The target is a hemerythrin-like domain-containing protein from an Alphaproteobacteria bacterium.

Target sequence: MIDAEHAELVNILNDMTEGYRSKDIGHCKESWQLFCEKLEQHFDSEEKIMASFNYVKEEHNNCHQKILGQTLAVGRDCETLEDWRGCLYQIRDEILSQILRHDLHFAEHLIGIGYNEH

Starting minibinder sequence: SEERRREILEVLESYANGFILDANLASNMVDDEEIRERYKEIYREHIEILERLKRKARERYSPEDAEPFIRILDRMLRAARRLLAQ

This is the structural model for those sequences.
């Protein structure tokens, strides 16, 4: 489930990259829109899993909303091909890095609780 | 409980598979050197975190109980190191 969601997100970023290389602004925008949609779905799935292990922190959920907001903002004003190049870099560098780091923080929690949680 | 431990290992395995898929896809994605180098920097940071998680598992559990966690973390480390070697 989570691994399939990660693969999907990365494949969409590859589609964005292909759109940029093909000079297809419409495809870039389509890929960005799909990435935002799938990112929200991924965060929803993740929050359910985290809650089942008592990893429910408003700060963490607020970080998910912040990341979604950043992703939407990055692509909202893109008009030129160069704008979409910048969007692609920011998503790959900044946003994906935050997602991976949050995943490892949850992994740390899982190792910490083992089967003796509470 | 043993059932809870199994659930935790399953979830950790799923996250590990995602991490490995991301690293493999990143290594094949772009010929843009700037993007590739940024991905390598991300995975360098994560290697440090993964090594710390291995130490935490060894400190918290007996060698036998830590082994499933260590195995999963080592799979993730191998994928990240392969990416950096490219």
């Amino acid at each position: 489930m989570i691994d399939a969601e990660h693969a999907e997100l990365v494949n969409i970023l590859n589609d964005m990259t292909e759109g940029y290389r093909s000079k297809d602004i419409g495809h870039c925008k389509e890929s960005w829109q799909l990435f935002c949609e799938k990112l929200e779905q991924h965060f929803d799935s993740e929050e359910k899993i985290m809650a089942s292990f008592n990893y429910v922190k408003e700060e963490h959920n607020n970080c998910h909303q912040k990341i979604l907001g950043q992703t939407l903002a990055v692509g909202r004003d893109c008009e030129t091909l160069e704008d979409w190049r910048g969007c692609l870099y920011q998503i790959r560098d900044e946003i994906l890095s935050q997602i991976l780091r949050h995943d490892l923080h949850f992994a740390e929690h899982l190792i910490g609780i083992g089967y003796n949680e509470h | 409980s043993e059932e809870r431990r199994r659930e935790i290992l399953e979830v950790l395995e799923s996250y590990a598979n995602g991490f490995i898929l991301d690293a493999n896809l990143a290594s094949n994605m772009v010929d843009d050197e700037e993007i590739r180098e940024r991905y390598k920097e991300i995975y360098r940071e994560h290697i440090e975190i993964l090594e710390r998680l291995k130490r935490k598992a060894r400190e918290r559990y007996s060698p036998e109980d830590a082994e499933p966690f260590i195995r999963i973390l080592d799979r993730m480390l191998r994928a990240a190191r392969r990416l950096l070697a490219q």

All structures and binding outcomes described here are computed predictions, not measurements.

## Candidate 1

The binder mutations Arg52Met and Tyr61Phe together reduce predicted binding. Methionine gives up a salt bridge to target Glu108. Phenylalanine rests against target Gly114 and Tyr115 but lacks the hydroxyl that hydrogen-bonds to the backbone of Ile111 and Gly114. Either loss could be responsible, and the starting design remains the parent.

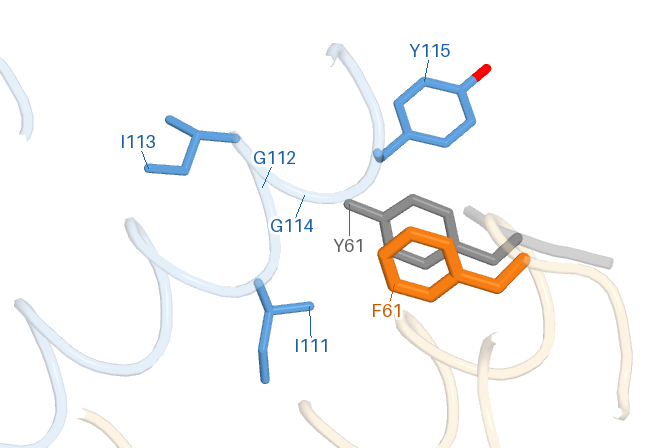
Binder mutation Tyr61Phe, with the old side chain gray, the new one orange and target residues Ile111 to Tyr115 blue. Only one of the repeated predictions is pictured each time, with dashes for its possible hydrogen bonds; a bond that most other predictions lack is treated as absent in the text.

## Candidate 2

Tyr39Glu improves predicted binding and is carried forward. This position in the binder's second helix trades packing against target Leu96 for a salt bridge with target Arg92, suggesting that a complementary charge suits the site better than an aromatic ring.

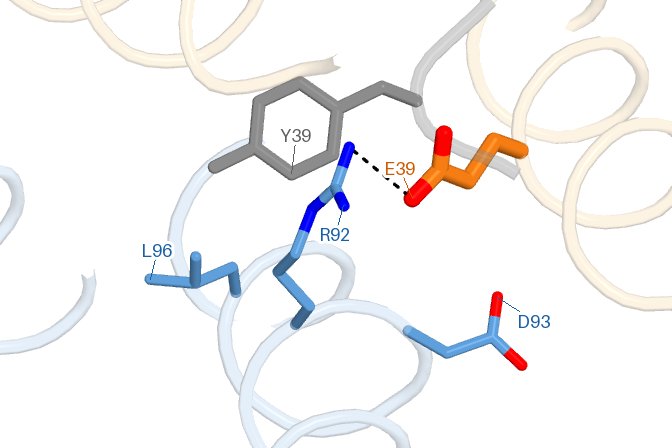
Tyr39Glu with target Arg92, Asp93 and Leu96.

## Candidate 3

With Gly18Lys and Tyr43Ala, predicted binding is improved, and both enter the parent. Where glycine hardly reaches the target, lysine extends from the first helix to target Ile2, His6 and His42 and forms salt bridges with Glu46 and Asp103. Alanine loses the tyrosine's contact with target Leu100. The contributions of the two mutations cannot be separated here.

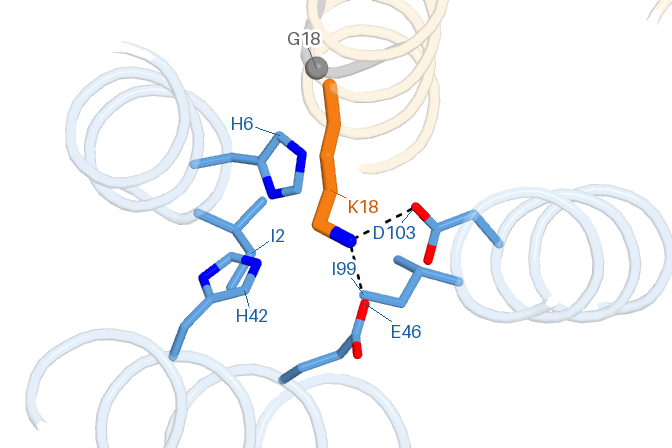
Gly18Lys with target Ile2, His6, His42, Glu46 and Asp103.

## Candidate 4

Asp22Val leaves predicted binding unchanged and is not kept. This first-helix position loses its hydrogen bond to target His6, while valine lies against target Ile95, Leu96 and Ile99. Nonpolar packing may compensate for the polar contact.

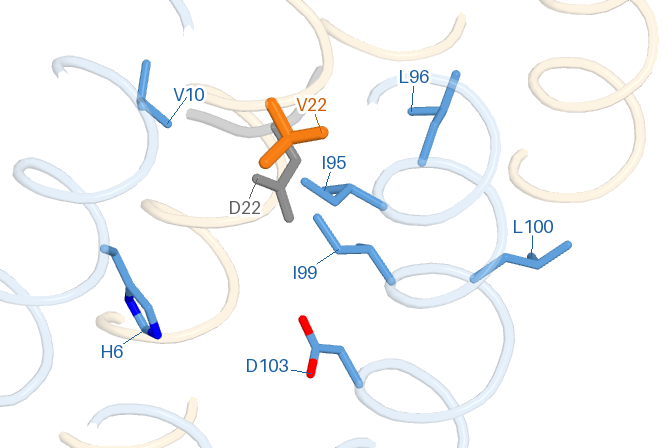
Asp22Val with target His6, Ile95, Leu96 and Ile99.

## Candidate 5

Predicted binding is reduced by Phe19Gly, so the parent keeps phenylalanine. Removing the ring ends its contact with target Leu100, probably leaving that hydrophobic surface less well covered. Glycine may also destabilize the first helix.

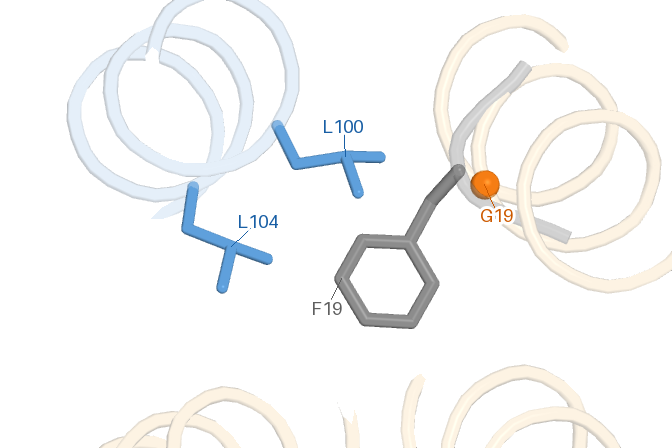
Phe19Gly with target Leu100 and Leu104.

## Candidate 6

Phe69Leu, in the third helix, makes no appreciable difference to predicted binding and is set aside. Leucine still touches target Tyr115 but no longer reaches Ile111, so that contact appears dispensable.

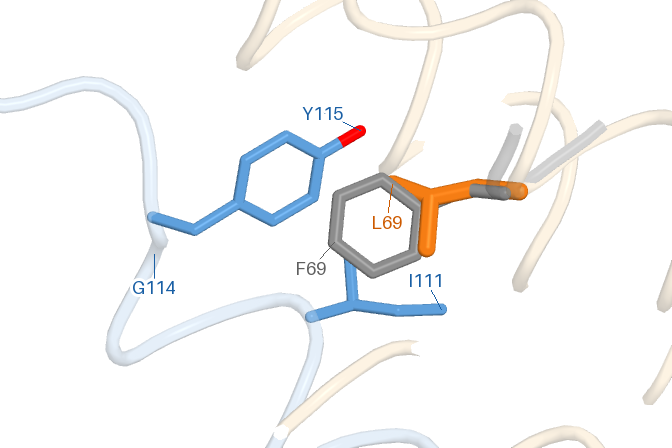
Phe69Leu with target Ile111, Gly114 and Tyr115.

## Candidate 7

Combining Lys18Ser and Met29Gly leaves predicted binding unchanged, and the parent stands. Serine loses the salt bridges to target Glu46 and Asp103. Glycine, in a loop, sheds contacts with target Thr17, Tyr89 and Arg92 but keeps a backbone hydrogen bond to Arg21. New hydrogen bonds from binder Ser14 to target Asp3 may offset these losses.

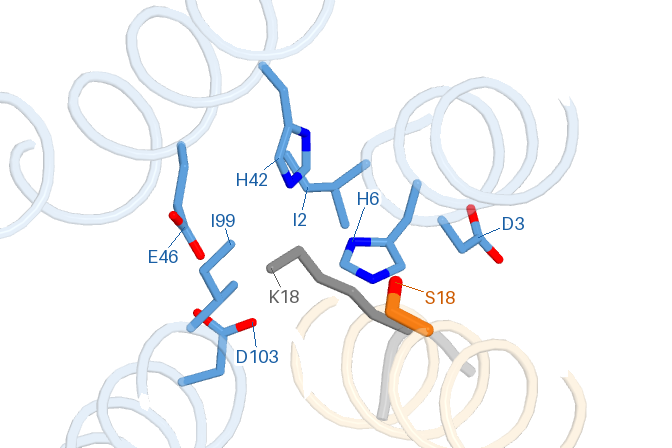
Lys18Ser with target Asp3, His6, Glu46 and Asp103.

## Candidate 8

Glu7Arg and Leu53Ile together improve predicted binding and are retained. Arginine lies against target Phe53, as glutamate does, while isoleucine keeps contact with target Glu108 and loses Ile111. Binder Leu12 gains contact with target Ile111, but these small shifts do not clearly explain the improvement.

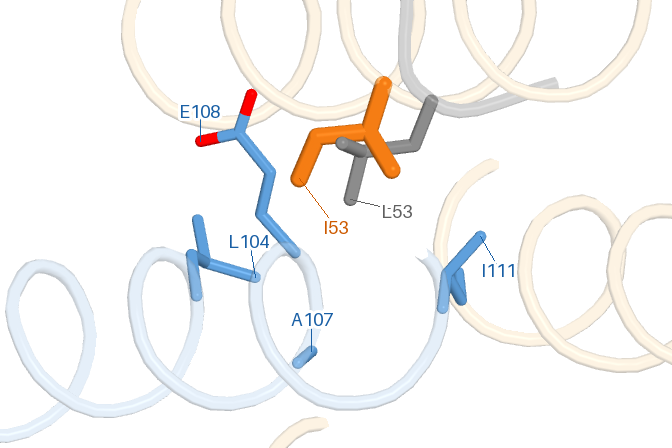
Leu53Ile with target Leu104, Ala107, Glu108 and Ile111.

## Candidate 9

With Glu39Trp and Phe69Thr, predicted binding is greatly reduced, and neither is kept. Tryptophan hydrogen-bonds to target Asp93 and touches Leu100 but forfeits the salt bridge to Arg92. Threonine stays against target Ile111 and replaces packing on Tyr115 with a hydrogen bond. The lost charge pair is a plausible cause, although both mutations may contribute.

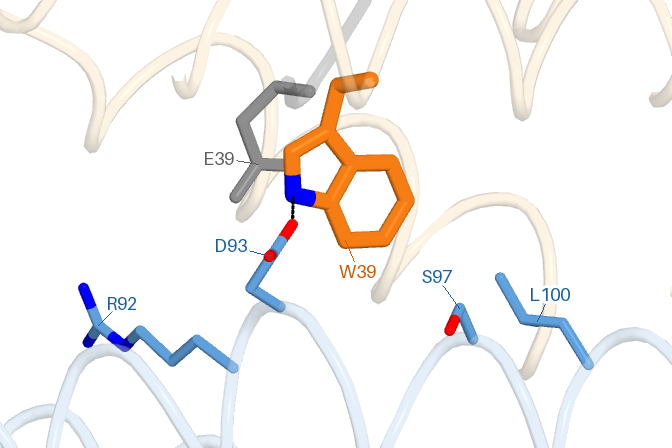
Glu39Trp with target Arg92, Asp93 and Leu100.

## Candidate 10

Predicted binding is unchanged by His46Tyr, which is not adopted. Both rings reach from the second helix to target Leu100 and Leu104. Tyrosine adds contacts with target Leu96 and Arg101 and a hydrogen bond to the Leu96 backbone. Binder Arg38 and Ile42 lose packing against target Asp93, perhaps cancelling the gain.

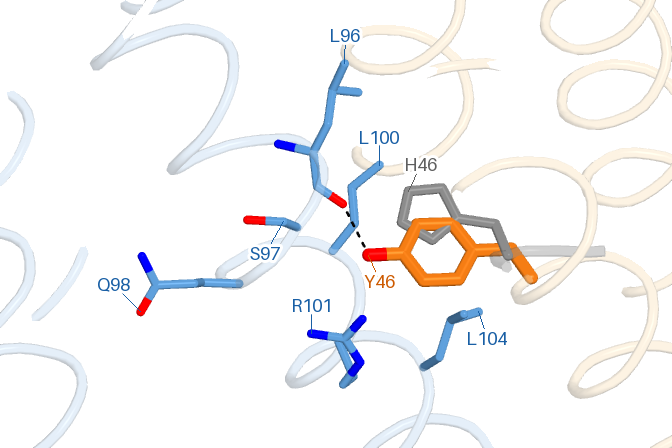
His46Tyr with target Leu96, Leu100, Arg101 and Leu104.

## Candidate 11

Ala43Phe improves predicted binding and joins the parent. Alanine makes no consistent target contact, whereas phenylalanine reaches from the second helix to target Leu96 and Leu100. The ring probably helps by burying these leucines.

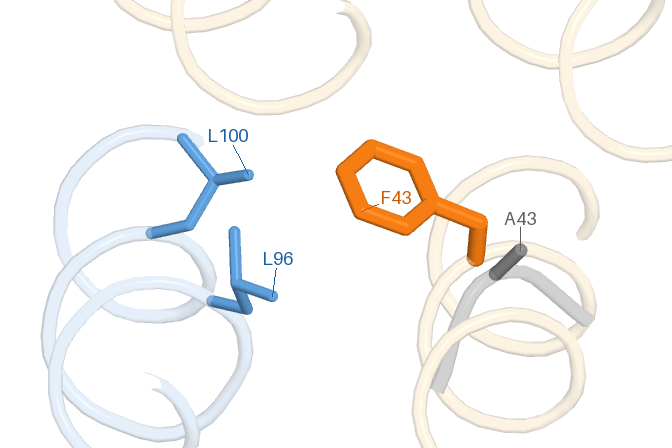
Ala43Phe with target Leu96 and Leu100.

## Candidate 12

Leu25Met yields similar predicted binding, so leucine stays. Methionine preserves this first-helix position's contacts with target Val10 and Arg92 and adds Leu13 and Leu96. The cost of ordering a more flexible side chain may balance the extra packing.

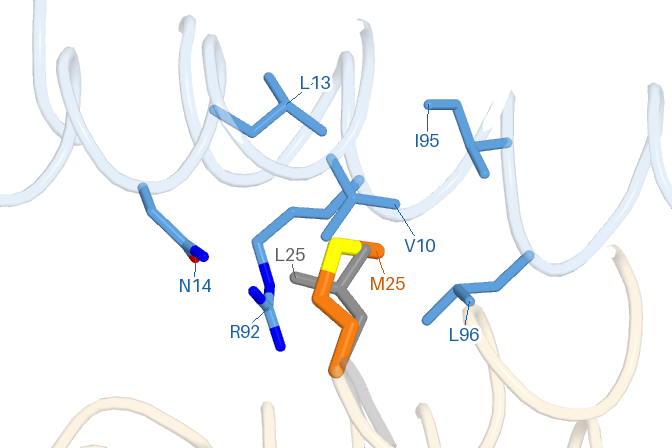
Leu25Met with target Val10, Leu13, Arg92 and Leu96.

## Candidate 13

His46Leu reduces predicted binding and is discarded. Leucine still meets target Leu100, Arg101 and Leu104 but cannot make the hydrogen bond to the Leu96 backbone that histidine forms in this parent. Since tyrosine is tolerated, the site may prefer a ring that can donate a hydrogen bond.

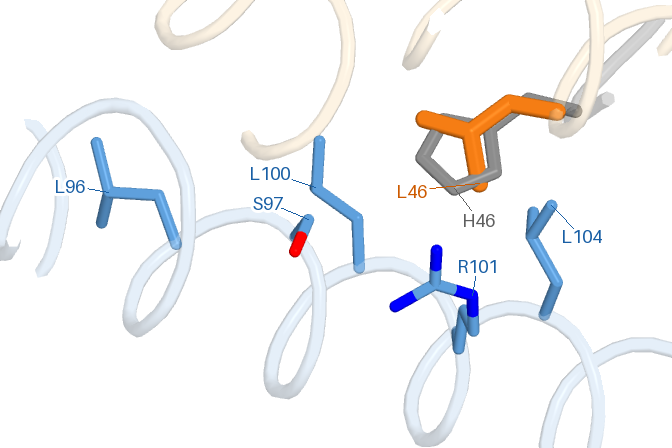
His46Leu with target Leu96, Leu100, Arg101 and Leu104.

## Candidate 14

After Ile35Glu, predicted binding is unchanged, and the parent is retained. Either side chain leans on target Tyr89 from the second helix, suggesting that this contact does not require a hydrophobic residue.

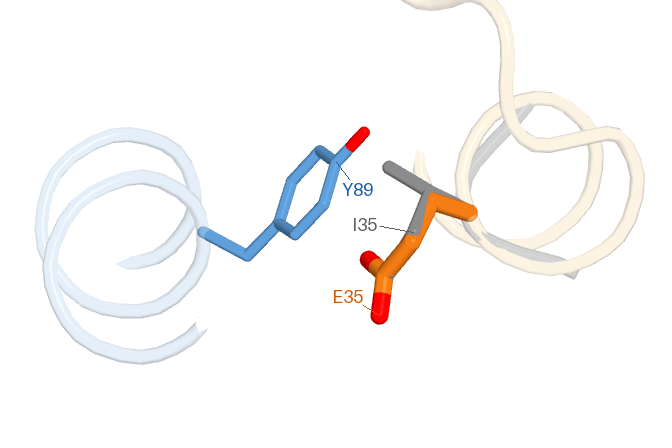
Ile35Glu with target Tyr89.

## Candidate 15

Lys18Asn and Glu39Tyr together greatly reduce predicted binding and are dropped. Asparagine touches target Asp3 and His6 but loses the salt bridges to Glu46 and Asp103. Tyrosine replaces the salt bridge to target Arg92 with packing and a hydrogen bond to its backbone. Candidate 2 suggests that this reversion is costly, though asparagine may add to the effect.

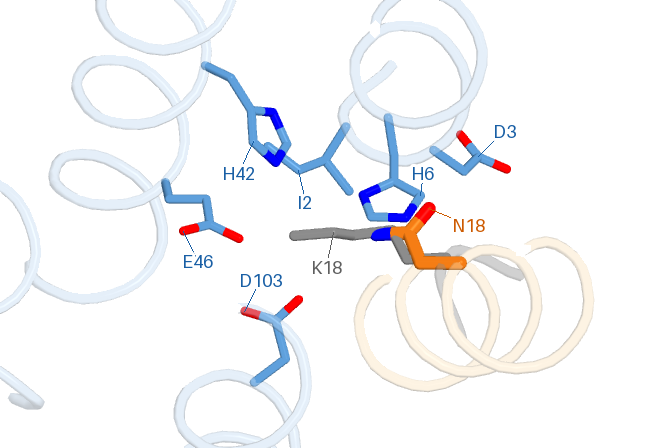
Lys18Asn with target Asp3, His6, Glu46 and Asp103.

## Candidate 16

Lys18Ser alone leaves predicted binding unchanged and is not carried forward. Of the lysine's target contacts, only His6 remains, and binder Ser14 again gains hydrogen bonds to target Asp3. The lysine's salt bridges therefore seem replaceable, despite looking prominent in the structure.

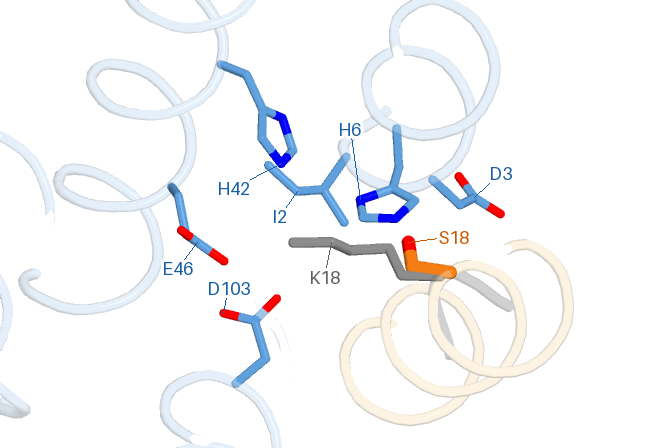
Lys18Ser with target Asp3, His6, His42, Glu46 and Asp103.

## Candidate 17

With Ile42Val and Leu50Met, predicted binding holds steady, and the parent stays as it is. Valine keeps contact with target Ser97 but not Leu96, while methionine takes over the packing against target Leu104. These second-helix changes apparently preserve enough nonpolar surface.

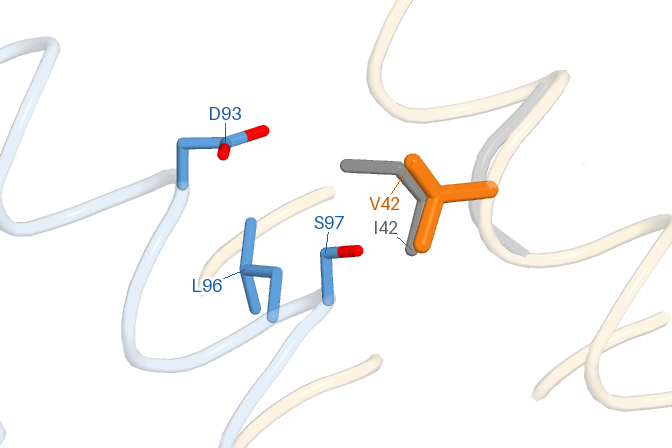
Ile42Val with target Asp93, Leu96 and Ser97.

## Candidate 18

Predicted binding is reduced by Leu50His, which is not kept. Both residues touch target Leu104, so the contacts alone do not explain the result. A polar ring may be a poorer partner for that leucine than a nonpolar chain.

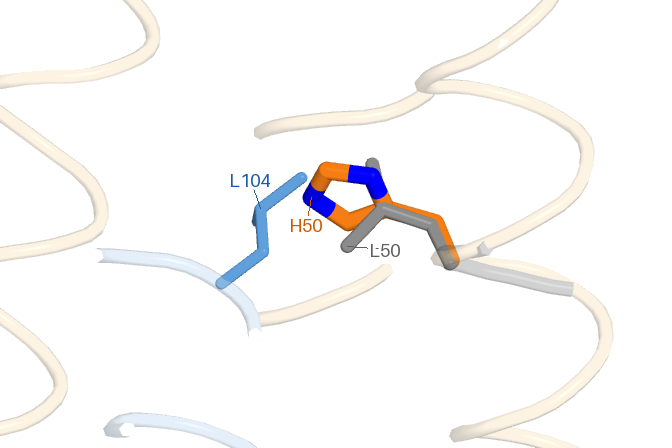
Leu50His with target Leu104.

## Candidate 19

Ile35Gln leaves predicted binding essentially unchanged, and isoleucine remains. Glutamine maintains contact with target Tyr89 and adds a hydrogen bond to Asp93. Such a bond may gain little if it merely replaces bonds to water.

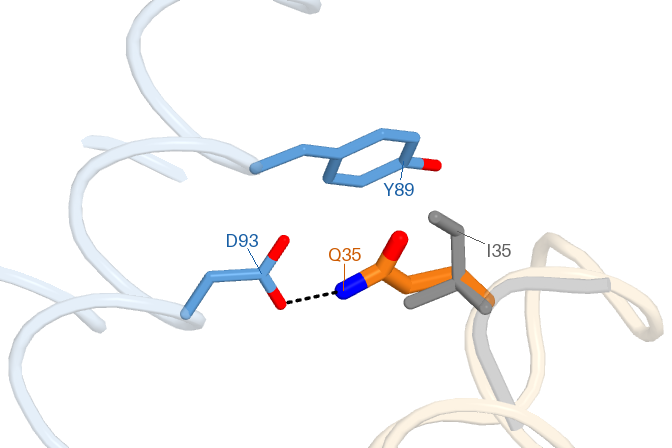
Ile35Gln with target Tyr89 and Asp93.

## Final design

The best design is candidate 11, which carries Glu7Arg, Gly18Lys, Tyr39Glu, Tyr43Phe (by way of alanine) and Leu53Ile. Its predicted binding is greatly improved over the start, and its interface is modelled with confidence.

Final sequence: SEERRRRILEVLESYANKFILDANLASNMVDDEEIREREKEIFREHIEILERIKRKARERYSPEDAEPFIRILDRMLRAARRLLAQ

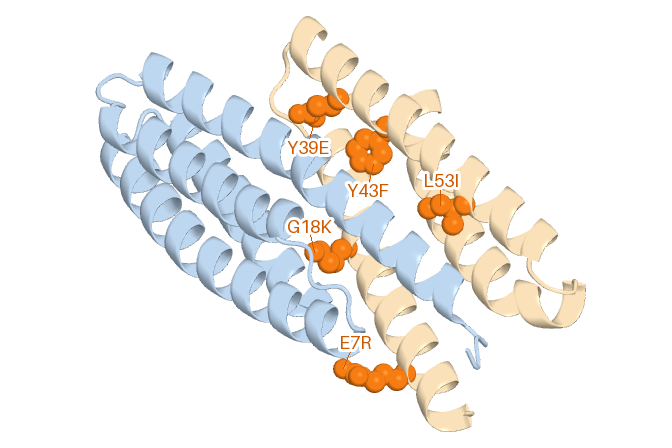
The final complex, with the target pale blue, the binder pale orange and side chains that differ from the start as orange spheres.

The predictions favor a binder that covers target Leu96, Leu100 and Leu104 with nonpolar side chains: phenylalanine at binder positions 19 and 43, and leucine, or possibly methionine, at 50. Beside this patch they favor glutamate at 39, paired with target Arg92, and a hydrogen-bonding ring, histidine or tyrosine, at 46.

Binder Ile8, Val11 and Leu12 cover a further hydrophobic surface around target Phe53 and Leu110, although no candidate tests them. Binder Tyr61 hydrogen-bonds to the target backbone and, with Arg52, is favored over the phenylalanine and methionine pair. Position 18 accepts lysine or serine, and positions 22, 25, 35 and 69 tolerate the single mutations tried, so extra contacts do not by themselves improve predicted binding.

The predictions disfavor glycine at binder position 19, leucine at 46 and histidine at 50. The largest predicted losses come from paired mutations that include an aromatic residue in place of Glu39.